A tryptophan in a loop of the target sits against two side chains of a nanobody's long third binding loop, CDR3. The target is [ribosomal protein bS18]-alanine N-acetyltransferase from Sutterellaceae.

Target sequence: MTLRFCSATETDLEAISQLDASAFEFPWSFADFEGSLKAGHQFLLLKDDDRLLGFAVYMQIFEQSELLTIAVTPSEQGMGYGKLILNEVLARLAASQAESLFLEVRVSNTRARALYHSVGFQEISSRKGYYPTRDGREDAIVMQKLLGN

Starting nanobody: EVQLVESGGGLVQAGGSLRLFCAASGFTFSDGWMAWLRQAPGKRREWVADINSGGNTYYADSVKDRFTISRDNAKNTVSLQMNSLKPEDTAIYFCARTIRYDDDDRYVFRVRIISWGQGTQVTVSS

Predicted structure:
């Protein structure tokens, strides 16, 4: 097992799209990922040799940044790869002089909230009714990780 | 590739009206769930309104009854009619494509906003 991080190129988009389709009920399309890459959003891939285990997409605008998605291949979940990917995102953002990383997460997503707490995110506010649900709306929790000193 | 191009921004007096447009391409527009976001100076991006593929709308409290989101599937456009504008409505407005209502916490997470455009400036003078 030889874990490594790398950035995405256009040749990675098919594998990313396939992983996304395995992880989400309504996955992003290949065109969505292509557009995101061309927009300059940062893609971080976790691989075992050539096999894609997970990825994150994030963006930085000056000193502020946002996490757009993070996914781990279903067969590899529960192995701590989500935390590994997130810590590497935080390290790369710190190296590029970001001062913070923001995200929104459903109130009901206890698994993701636990992950974000474990890497030092703090809940800073909420947005009432932000997320549509099958039967209505659900609040979002806004979380922030401060980077650097 | 998904492209969202906003237009219709400008300078307007308080109490006035403005209509924003978003031209969308690169996905099956009629299936898309769409939104408007805005970012005021010194503030984080906030959600304004959304419209699902069936035409159902939902609004942030701050714009409810003043703004109307609509879509035209024949032209692949989303619009935002903004009435009774206030200085606090001054912001860059972004058209966005959003996730559907699914509960997707099985594997990690996905932010609500999939992609958004470059934005159009709206300035409301007092």
């Amino acid at each position: 097992m030889t874990l490594r991080f790398c950035s995405a190129t256009e040749t990675d988009l098919e594998a990313i799209s396939q992983l996304d389709a395995s992880a989400f009920e309504f996955p992003w399309s290949f065109a969505d990922f292509e557009g995101s890459l061309k927009a300059g959003h940062q893609f971080l891939l976790l691989k075992d040799d050539d096999r894609l285990l997970g990825f994150a997409v994030y963006m930085q605008i000056f000193e502020q940044s946002e996490l757009l998605t993070i996914a781990v291949t279903p067969s590899e979940q529960g192995m701590g790869y989500g935390k590994l990917i997130l810590n590497e995102v935080l390290a790369r953002l710190a190296a590029s002089q970001a001062e913070s990383l923001f995200l929104e997460v459903r109130v009901s997503n206890t698994r993701a909230r636990a992950l974000y707490h474990s890497v030092g995110f703090q809940e800073i506010s909420s947005r009432k009714g932000y997320y549509p649900t099958r039967d209505g709306r659900e609040d979002a929790i806004v979380m922030q990780k401060l980077l650097g000193n | 590739e998904v492209q969202l191009v906003e237009s219709g921004g400008g300078l307007v007096q308080a109490g006035g009206s403005l209509r924003l447009f978003c031209a969308a391409s690169g996905f099956t527009f009629s299936d898309g769930w769409m939104a408007w976001l805005r970012q005021a100076p010194g503030k984080r991006r906030e959600w304004v309104a959304d419209i699902n593929s069936g035409g159902n709308t939902y609004y942030a409290d701050s714009v409810k009854d003043r703004f109307t989101i609509s879509r035209d599937n024949a032209k692949n456009t989303v619009s935002l009619q903004m009435n009774s504008l206030k200085p606090e409505d001054t912001a860059i407005y972004f058209c966005a494509r959003t996730i559907r209502y699914d509960d997707d916490d099985r594997y990690v997470f996905r932010v609500r906003i999939i992609s958004w455009g470059q934005g159009t400036q709206v300035t409301v003078s007092s």

That tryptophan is Trp28, and nearby CDR3 pairs its backbone with a target strand at Leu68 and Ile70. Numbering runs sequentially along each chain, without an antibody scheme. Every structure and binding outcome here comes from computation, and nothing has been measured.

## Positions 100 and 112

We begin with arginine 100 to tyrosine and arginine 112 to leucine. Arg100 rests on target Phe26, while Arg112 lies along target Tyr130, Tyr131 and Pro132 and hydrogen-bonds to the Tyr130 backbone. Would this candidate bind more weakly than the start, or more strongly?

Far more weakly, by prediction. It has no reliable placement on the target, so we cannot apportion blame.

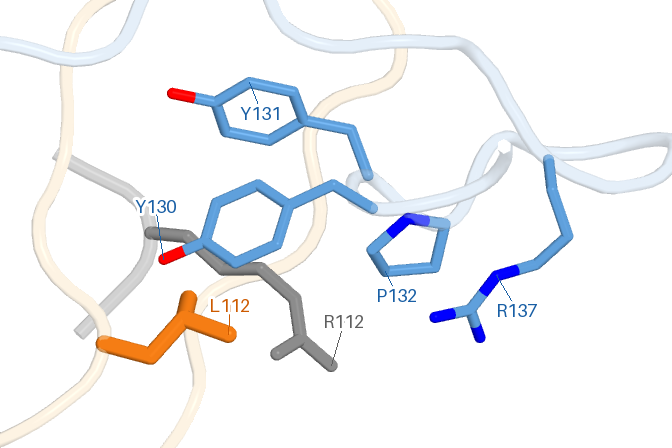
Arginine 112 to leucine, overlaid on the earlier pose near target Tyr130 to Pro132, with the old side chain gray, the new orange and the target blue. Here and below, any dashes link polar atoms that lie close in one sampled model; some don't hold up in repeat predictions, and the text doesn't count them.

## Position 101

The binder's Tyr101 leans on target Thr133 and Arg134. Should tyrosine 101 to threonine count as a gain in binding?

No, it is predicted to lose binding, and its pose is uncertain. Threonine may be too short to replace the ring against this loop.

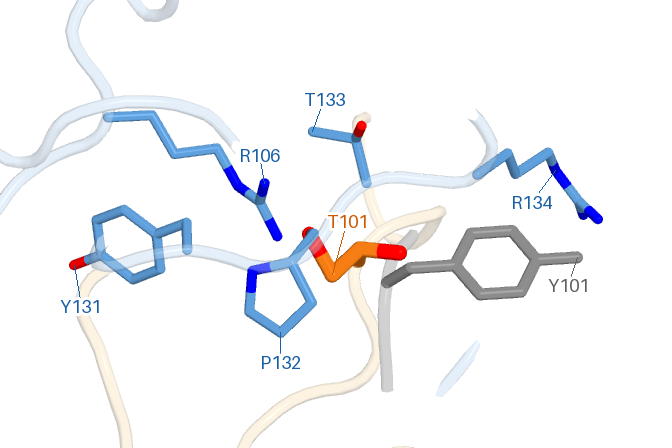
Tyrosine 101 to threonine, near target Thr133 and Arg134.

## Positions 100 and 104

Now take arginine 100 to proline with aspartate 104 to glycine. Arg100 touches target Phe26, and Asp104 has no steady partner. Do we expect affinity to increase?

Yes, a large increase is expected. Pro100 keeps the Phe26 contact, Gly104 grazes target Asn109, and binder Phe109 gains packing on target Leu68, Thr69 and Glu104, although the nanobody's first two residues lose their contacts. Rigid proline and flexible glycine may together seat the loop better. This candidate becomes the current lead, and both swaps carry forward.

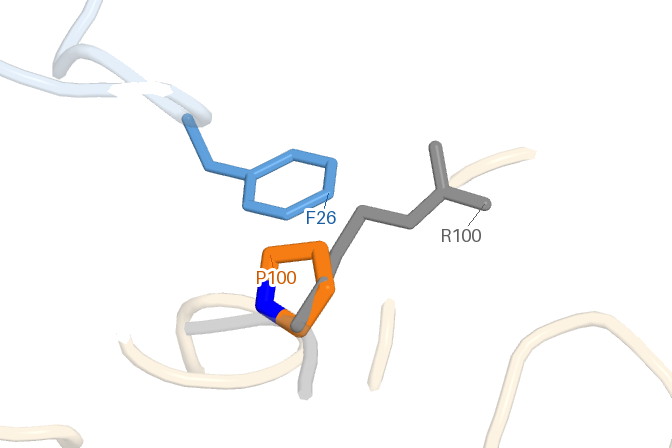
Arginine 100 to proline, beside target Phe26.

## Positions 111 and 112

Binder Val111 meets target Leu68 through both packing and a backbone hydrogen bond, and Arg112 bonds to target Tyr130. How does valine 111 to glycine with arginine 112 to leucine stack up against the current lead?

Behind it in predicted binding. Gly111 keeps the backbone bond but loses the packing, while Leu112 keeps its packing but loses the hydrogen bond. Either loss could matter.

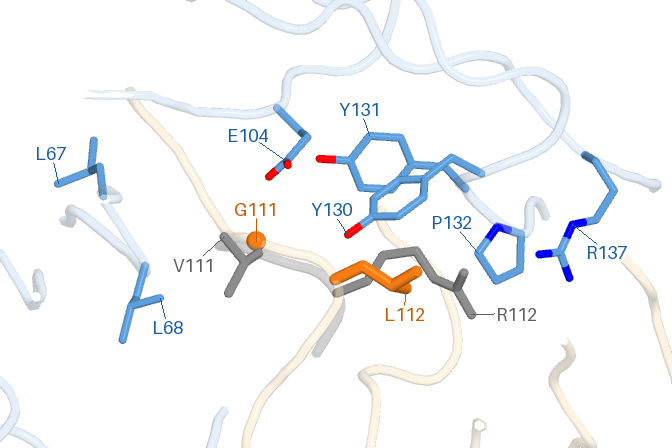
Valine 111 to glycine and arginine 112 to leucine, with target Leu68 and Tyr130 to Pro132.

## Positions 108 and 114

Consider valine 108 to glutamate with isoleucine 114 to leucine. Val108 touches target Phe24 and Ala71, and Ile114 touches target Trp28 and Asp32. Would binding be weaker or stronger?

Weaker, the prediction says. Glu108 keeps its neighbors and adds a hydrogen bond to target Gln77, while Leu114 loses Asp32. That loss, or a charge placed against nonpolar surface, may outweigh the new bond.

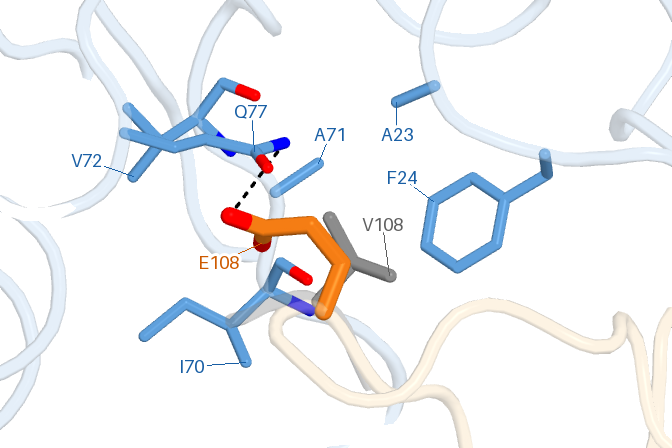
Valine 108 to glutamate, among target Phe24, Ala71 and Gln77.

## Positions 111 and 114

Binder Val111 sits on target Leu68, and Ile114 on target Trp28 and Asp32. Is valine 111 to phenylalanine with isoleucine 114 to leucine a gain-of-binding candidate?

No, modelled binding drops sharply, and no dependable pose emerges. The ring might crowd the strand, but the leucine could also be responsible.

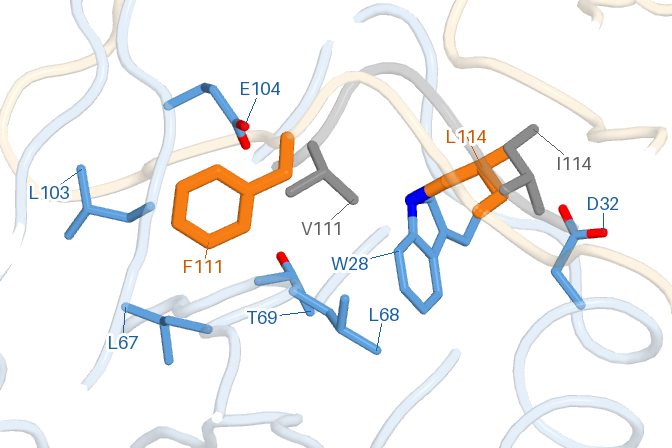
Valine 111 to phenylalanine and isoleucine 114 to leucine, near target Trp28, Asp32 and Leu68.

## Positions 107 and 112

Next come tyrosine 107 to alanine and arginine 112 to lysine. Tyr107 contacts target Gln77, Gly78 and Arg111, while Arg112 follows the target's Tyr130 loop. Is higher affinity expected?

No, a decrease is expected. Lys112 reproduces arginine's contacts, whereas Ala107 only brushes the target, so the missing ring seems the likelier cause.

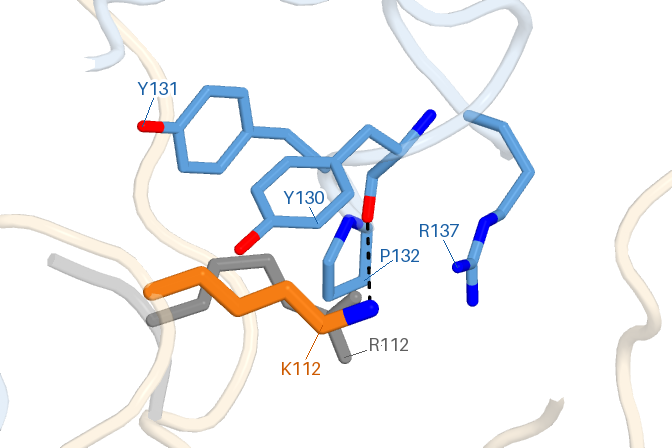
Arginine 112 to lysine, with target Tyr130 to Pro132 and Arg137.

## Positions 58 and 111

In the second binding loop, Tyr58 lies against target Gly129 and Arg137, while CDR3's Val111 holds target Leu68. Where does tyrosine 58 to asparagine with valine 111 to isoleucine stand against the current lead?

Far behind in computed binding. Ile111 keeps valine's contacts, and Asn58 still touches Arg137 and bonds to the Gly129 backbone, but binder Tyr101 loses a hydrogen bond to target Arg134. Removing the broad aromatic face at 58 may be costly.

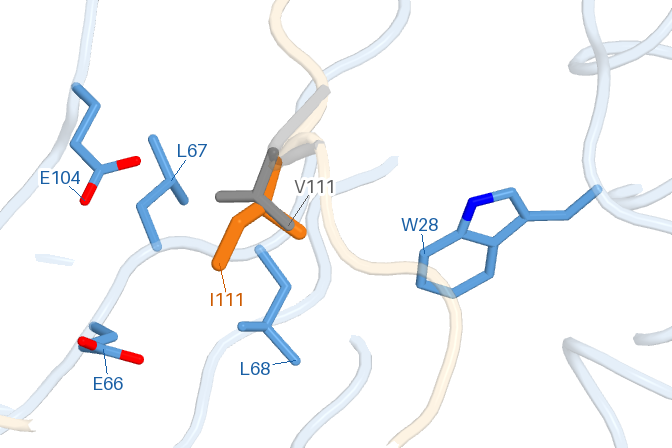
Valine 111 to isoleucine, near target Trp28 and Leu68.

## Positions 58 and 112

Suppose tyrosine 58 to asparagine comes with arginine 112 to leucine instead. The old residues both touch the target stretch from Gly129 to Arg137. Weaker or stronger?

Much weaker, as modelled. Asn58 loses target Gly129 and Leu112 loses the bond to target Tyr130, and two new salt bridges elsewhere do not compensate. Both Asn58 candidates fall steeply, which points to the tyrosine without isolating it.

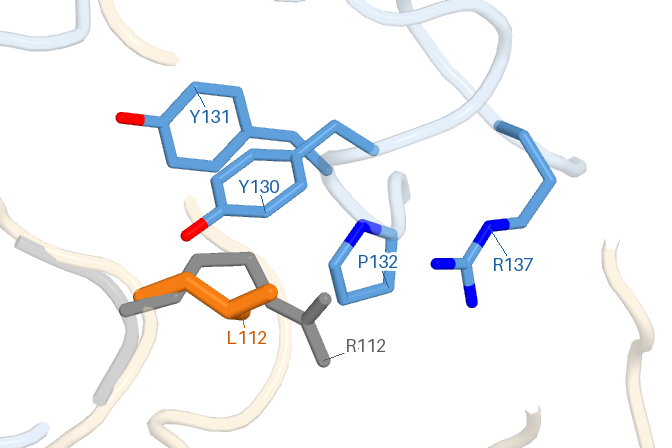
Arginine 112 to leucine, beside target Tyr130 to Pro132 and Arg137.

## Positions 106 and 113

Binder Arg106 rests against target Arg111, and Ile113 just reaches target Trp28 and Tyr130. Should we call arginine 106 to asparagine with isoleucine 113 to phenylalanine a gain?

Yes, it gains predicted binding. Phe113 settles against target Tyr130, while Asn106 skims target Asn109 and Ala112. Aromatic packing could help, as could separating two arginines. Both swaps enter the current lead.

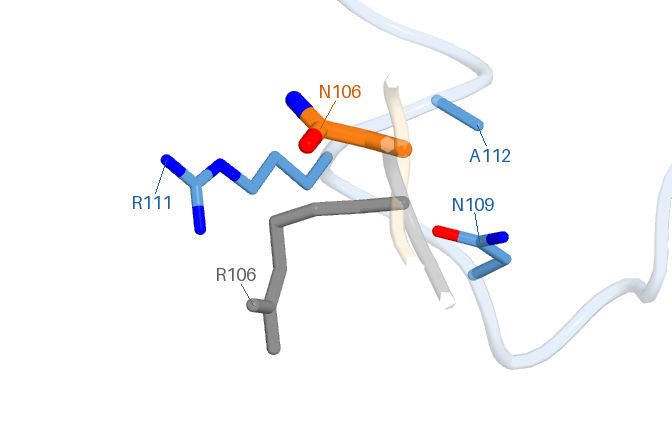
Arginine 106 to asparagine, near target Asn109, Arg111 and Ala112.

## Position 106

Now reverse one swap, asparagine 106 to arginine, replacing those light contacts with target Asn109 and Ala112. Is affinity expected to rise?

No, little change is expected. Binder Arg106 returns to target Arg111 at no evident cost, which suggests that Phe113 supplies the preceding gain. The current lead keeps Asn106.

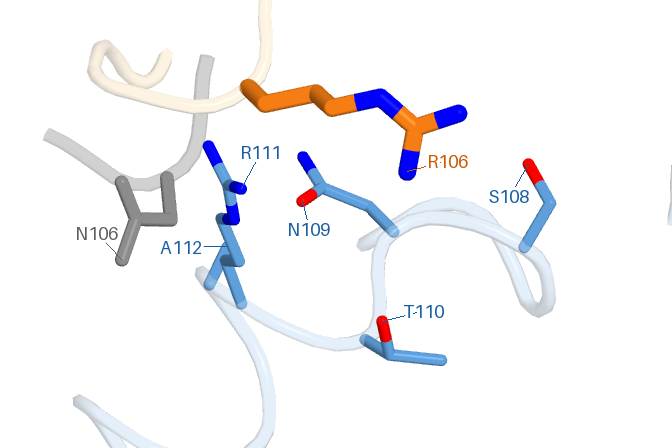
Asparagine 106 to arginine, alongside target Ser108 to Ala112.

## Position 50

Binder Asp50 forms a salt bridge with target Arg137. How does aspartate 50 to serine compare with the current lead?

It trails far behind in predicted binding. Ser50 finds no steady partner, and binder Trp47 and Tyr58 both lose target Gly129. The charge pair probably anchors this side of the interface.

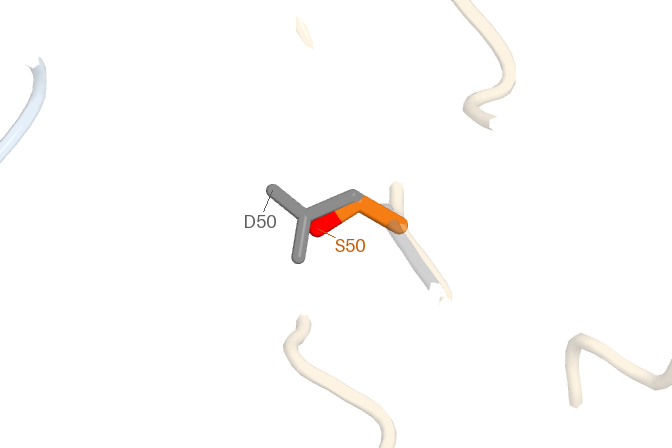
Aspartate 50 to serine, with the old binder laid onto the new pose and no target residue near enough to draw.

## Positions 50 and 114

Try aspartate 50 to methionine with isoleucine 114 to leucine. Asp50 pairs with target Arg137, and Ile114 covers target Trp28 and Asp32. Would the hold weaken or strengthen?

It is predicted to weaken greatly, with no trustworthy pose to inspect. Methionine, like serine, cannot form the salt bridge, which may be explanation enough, though Leu114 could contribute.

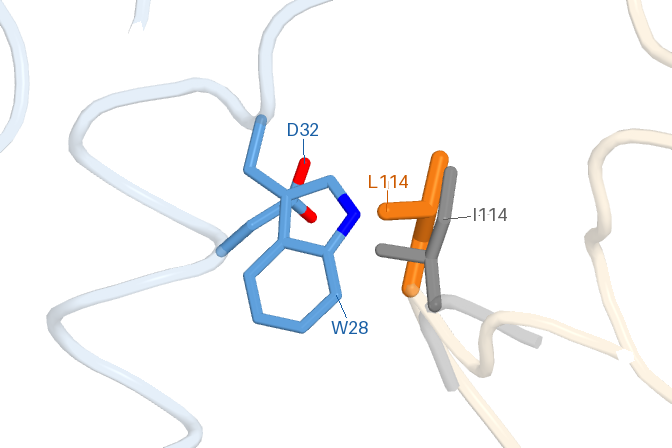
Isoleucine 114 to leucine, overlaid on the earlier pose beside target Trp28 and Asp32.

## Positions 101 and 106

Binder Tyr101 now spans target Phe26 and Pro132 to Arg134, while Asn106 lightly meets target Asn109 and Ala112. Does tyrosine 101 to serine with asparagine 106 to serine gain binding?

No, the model shows a loss. Both serines make only glancing contacts. Since position 106 tolerates arginine or asparagine, and threonine at 101 also falls short, the lost ring is the likelier reason.

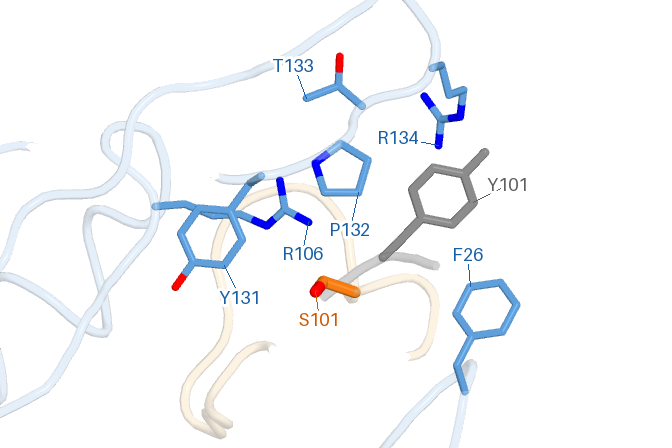
Tyrosine 101 to serine, near target Phe26 and Tyr131 to Arg134.

## Position 111

Binder Val111 now touches target Trp28 as well as Leu68. Is valine 111 to histidine expected to increase affinity?

Yes, an increase is expected. His111 keeps the packing and backbone bond with Leu68 but loses Trp28, and binder Phe109 gains packing on target Ile70. The loop may fit the strand better, though the contacts do not clearly explain the gain. His111 joins the current lead.

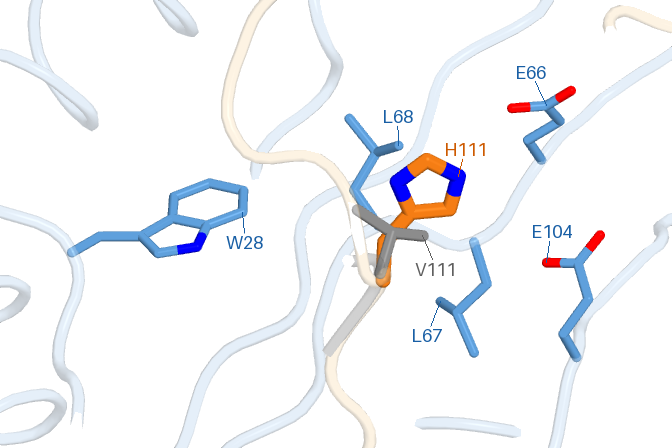
Valine 111 to histidine, among target Trp28, Glu66, Leu68 and Glu104.

## Position 103

Binder Asp103 makes only faint contact with target Glu25. How does aspartate 103 to asparagine measure up to the current lead?

Roughly level in predicted binding. Asn103 has no lasting contact, so this charge probably matters little. Asp103 stays.

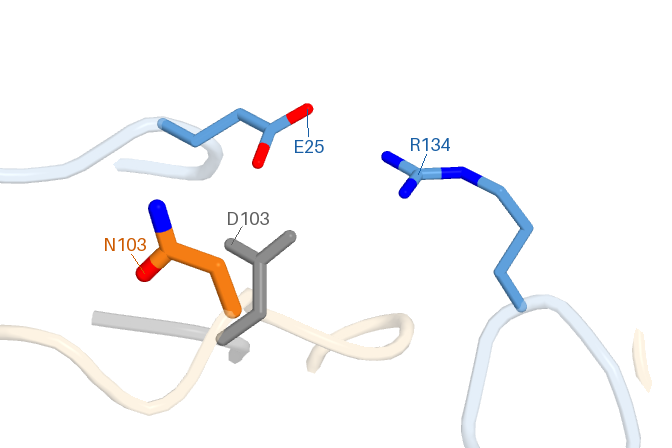
Aspartate 103 to asparagine, with target Glu25 and Arg134.

## What the target wants

The best design is the His111 candidate, which also carries Pro100, Gly104, Asn106 and Phe113. It is predicted to bind far better than the start, with a confidently modelled interface.

Its sequence: EVQLVESGGGLVQAGGSLRLFCAASGFTFSDGWMAWLRQAPGKRREWVADINSGGNTYYADSVKDRFTISRDNAKNTVSLQMNSLKPEDTAIYFCARTIPYDDGDNYVFRHRFISWGQGTQVTVSS

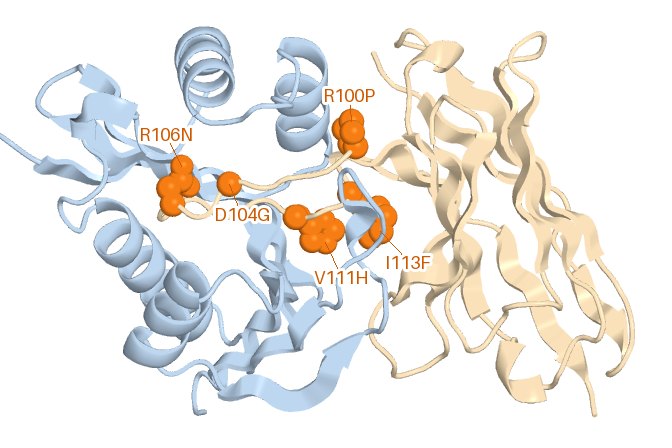
The final complex, with the target pale blue, the binder pale orange and side chains that differ from the start as orange spheres.

The predictions favor a CDR3 whose backbone pairs with target Leu68 and Ile70. Binder Phe109 packs along that strand, while Arg110, Arg97 and Arg45 form salt bridges with target Asp20, Asp32 and Glu66, though none of these four is varied here. Histidine is preferred to valine at binder position 111, and proline at 100 with glycine at 104 is favored as a pair.

Around this core, the predictions favor aspartate at 50, facing target Arg137, and aromatic rings at 101 and 113 against the target's loops. Evidence from paired swaps, which is less certain, supports tyrosines at 58 and 107, a long hydrogen-bond donor at 112, valine at 108, and isoleucine at 114 against target Trp28. The predictions argue against removing the charge at 50 or trading the interface tyrosines for small side chains, and they leave some freedom at 103 and 106.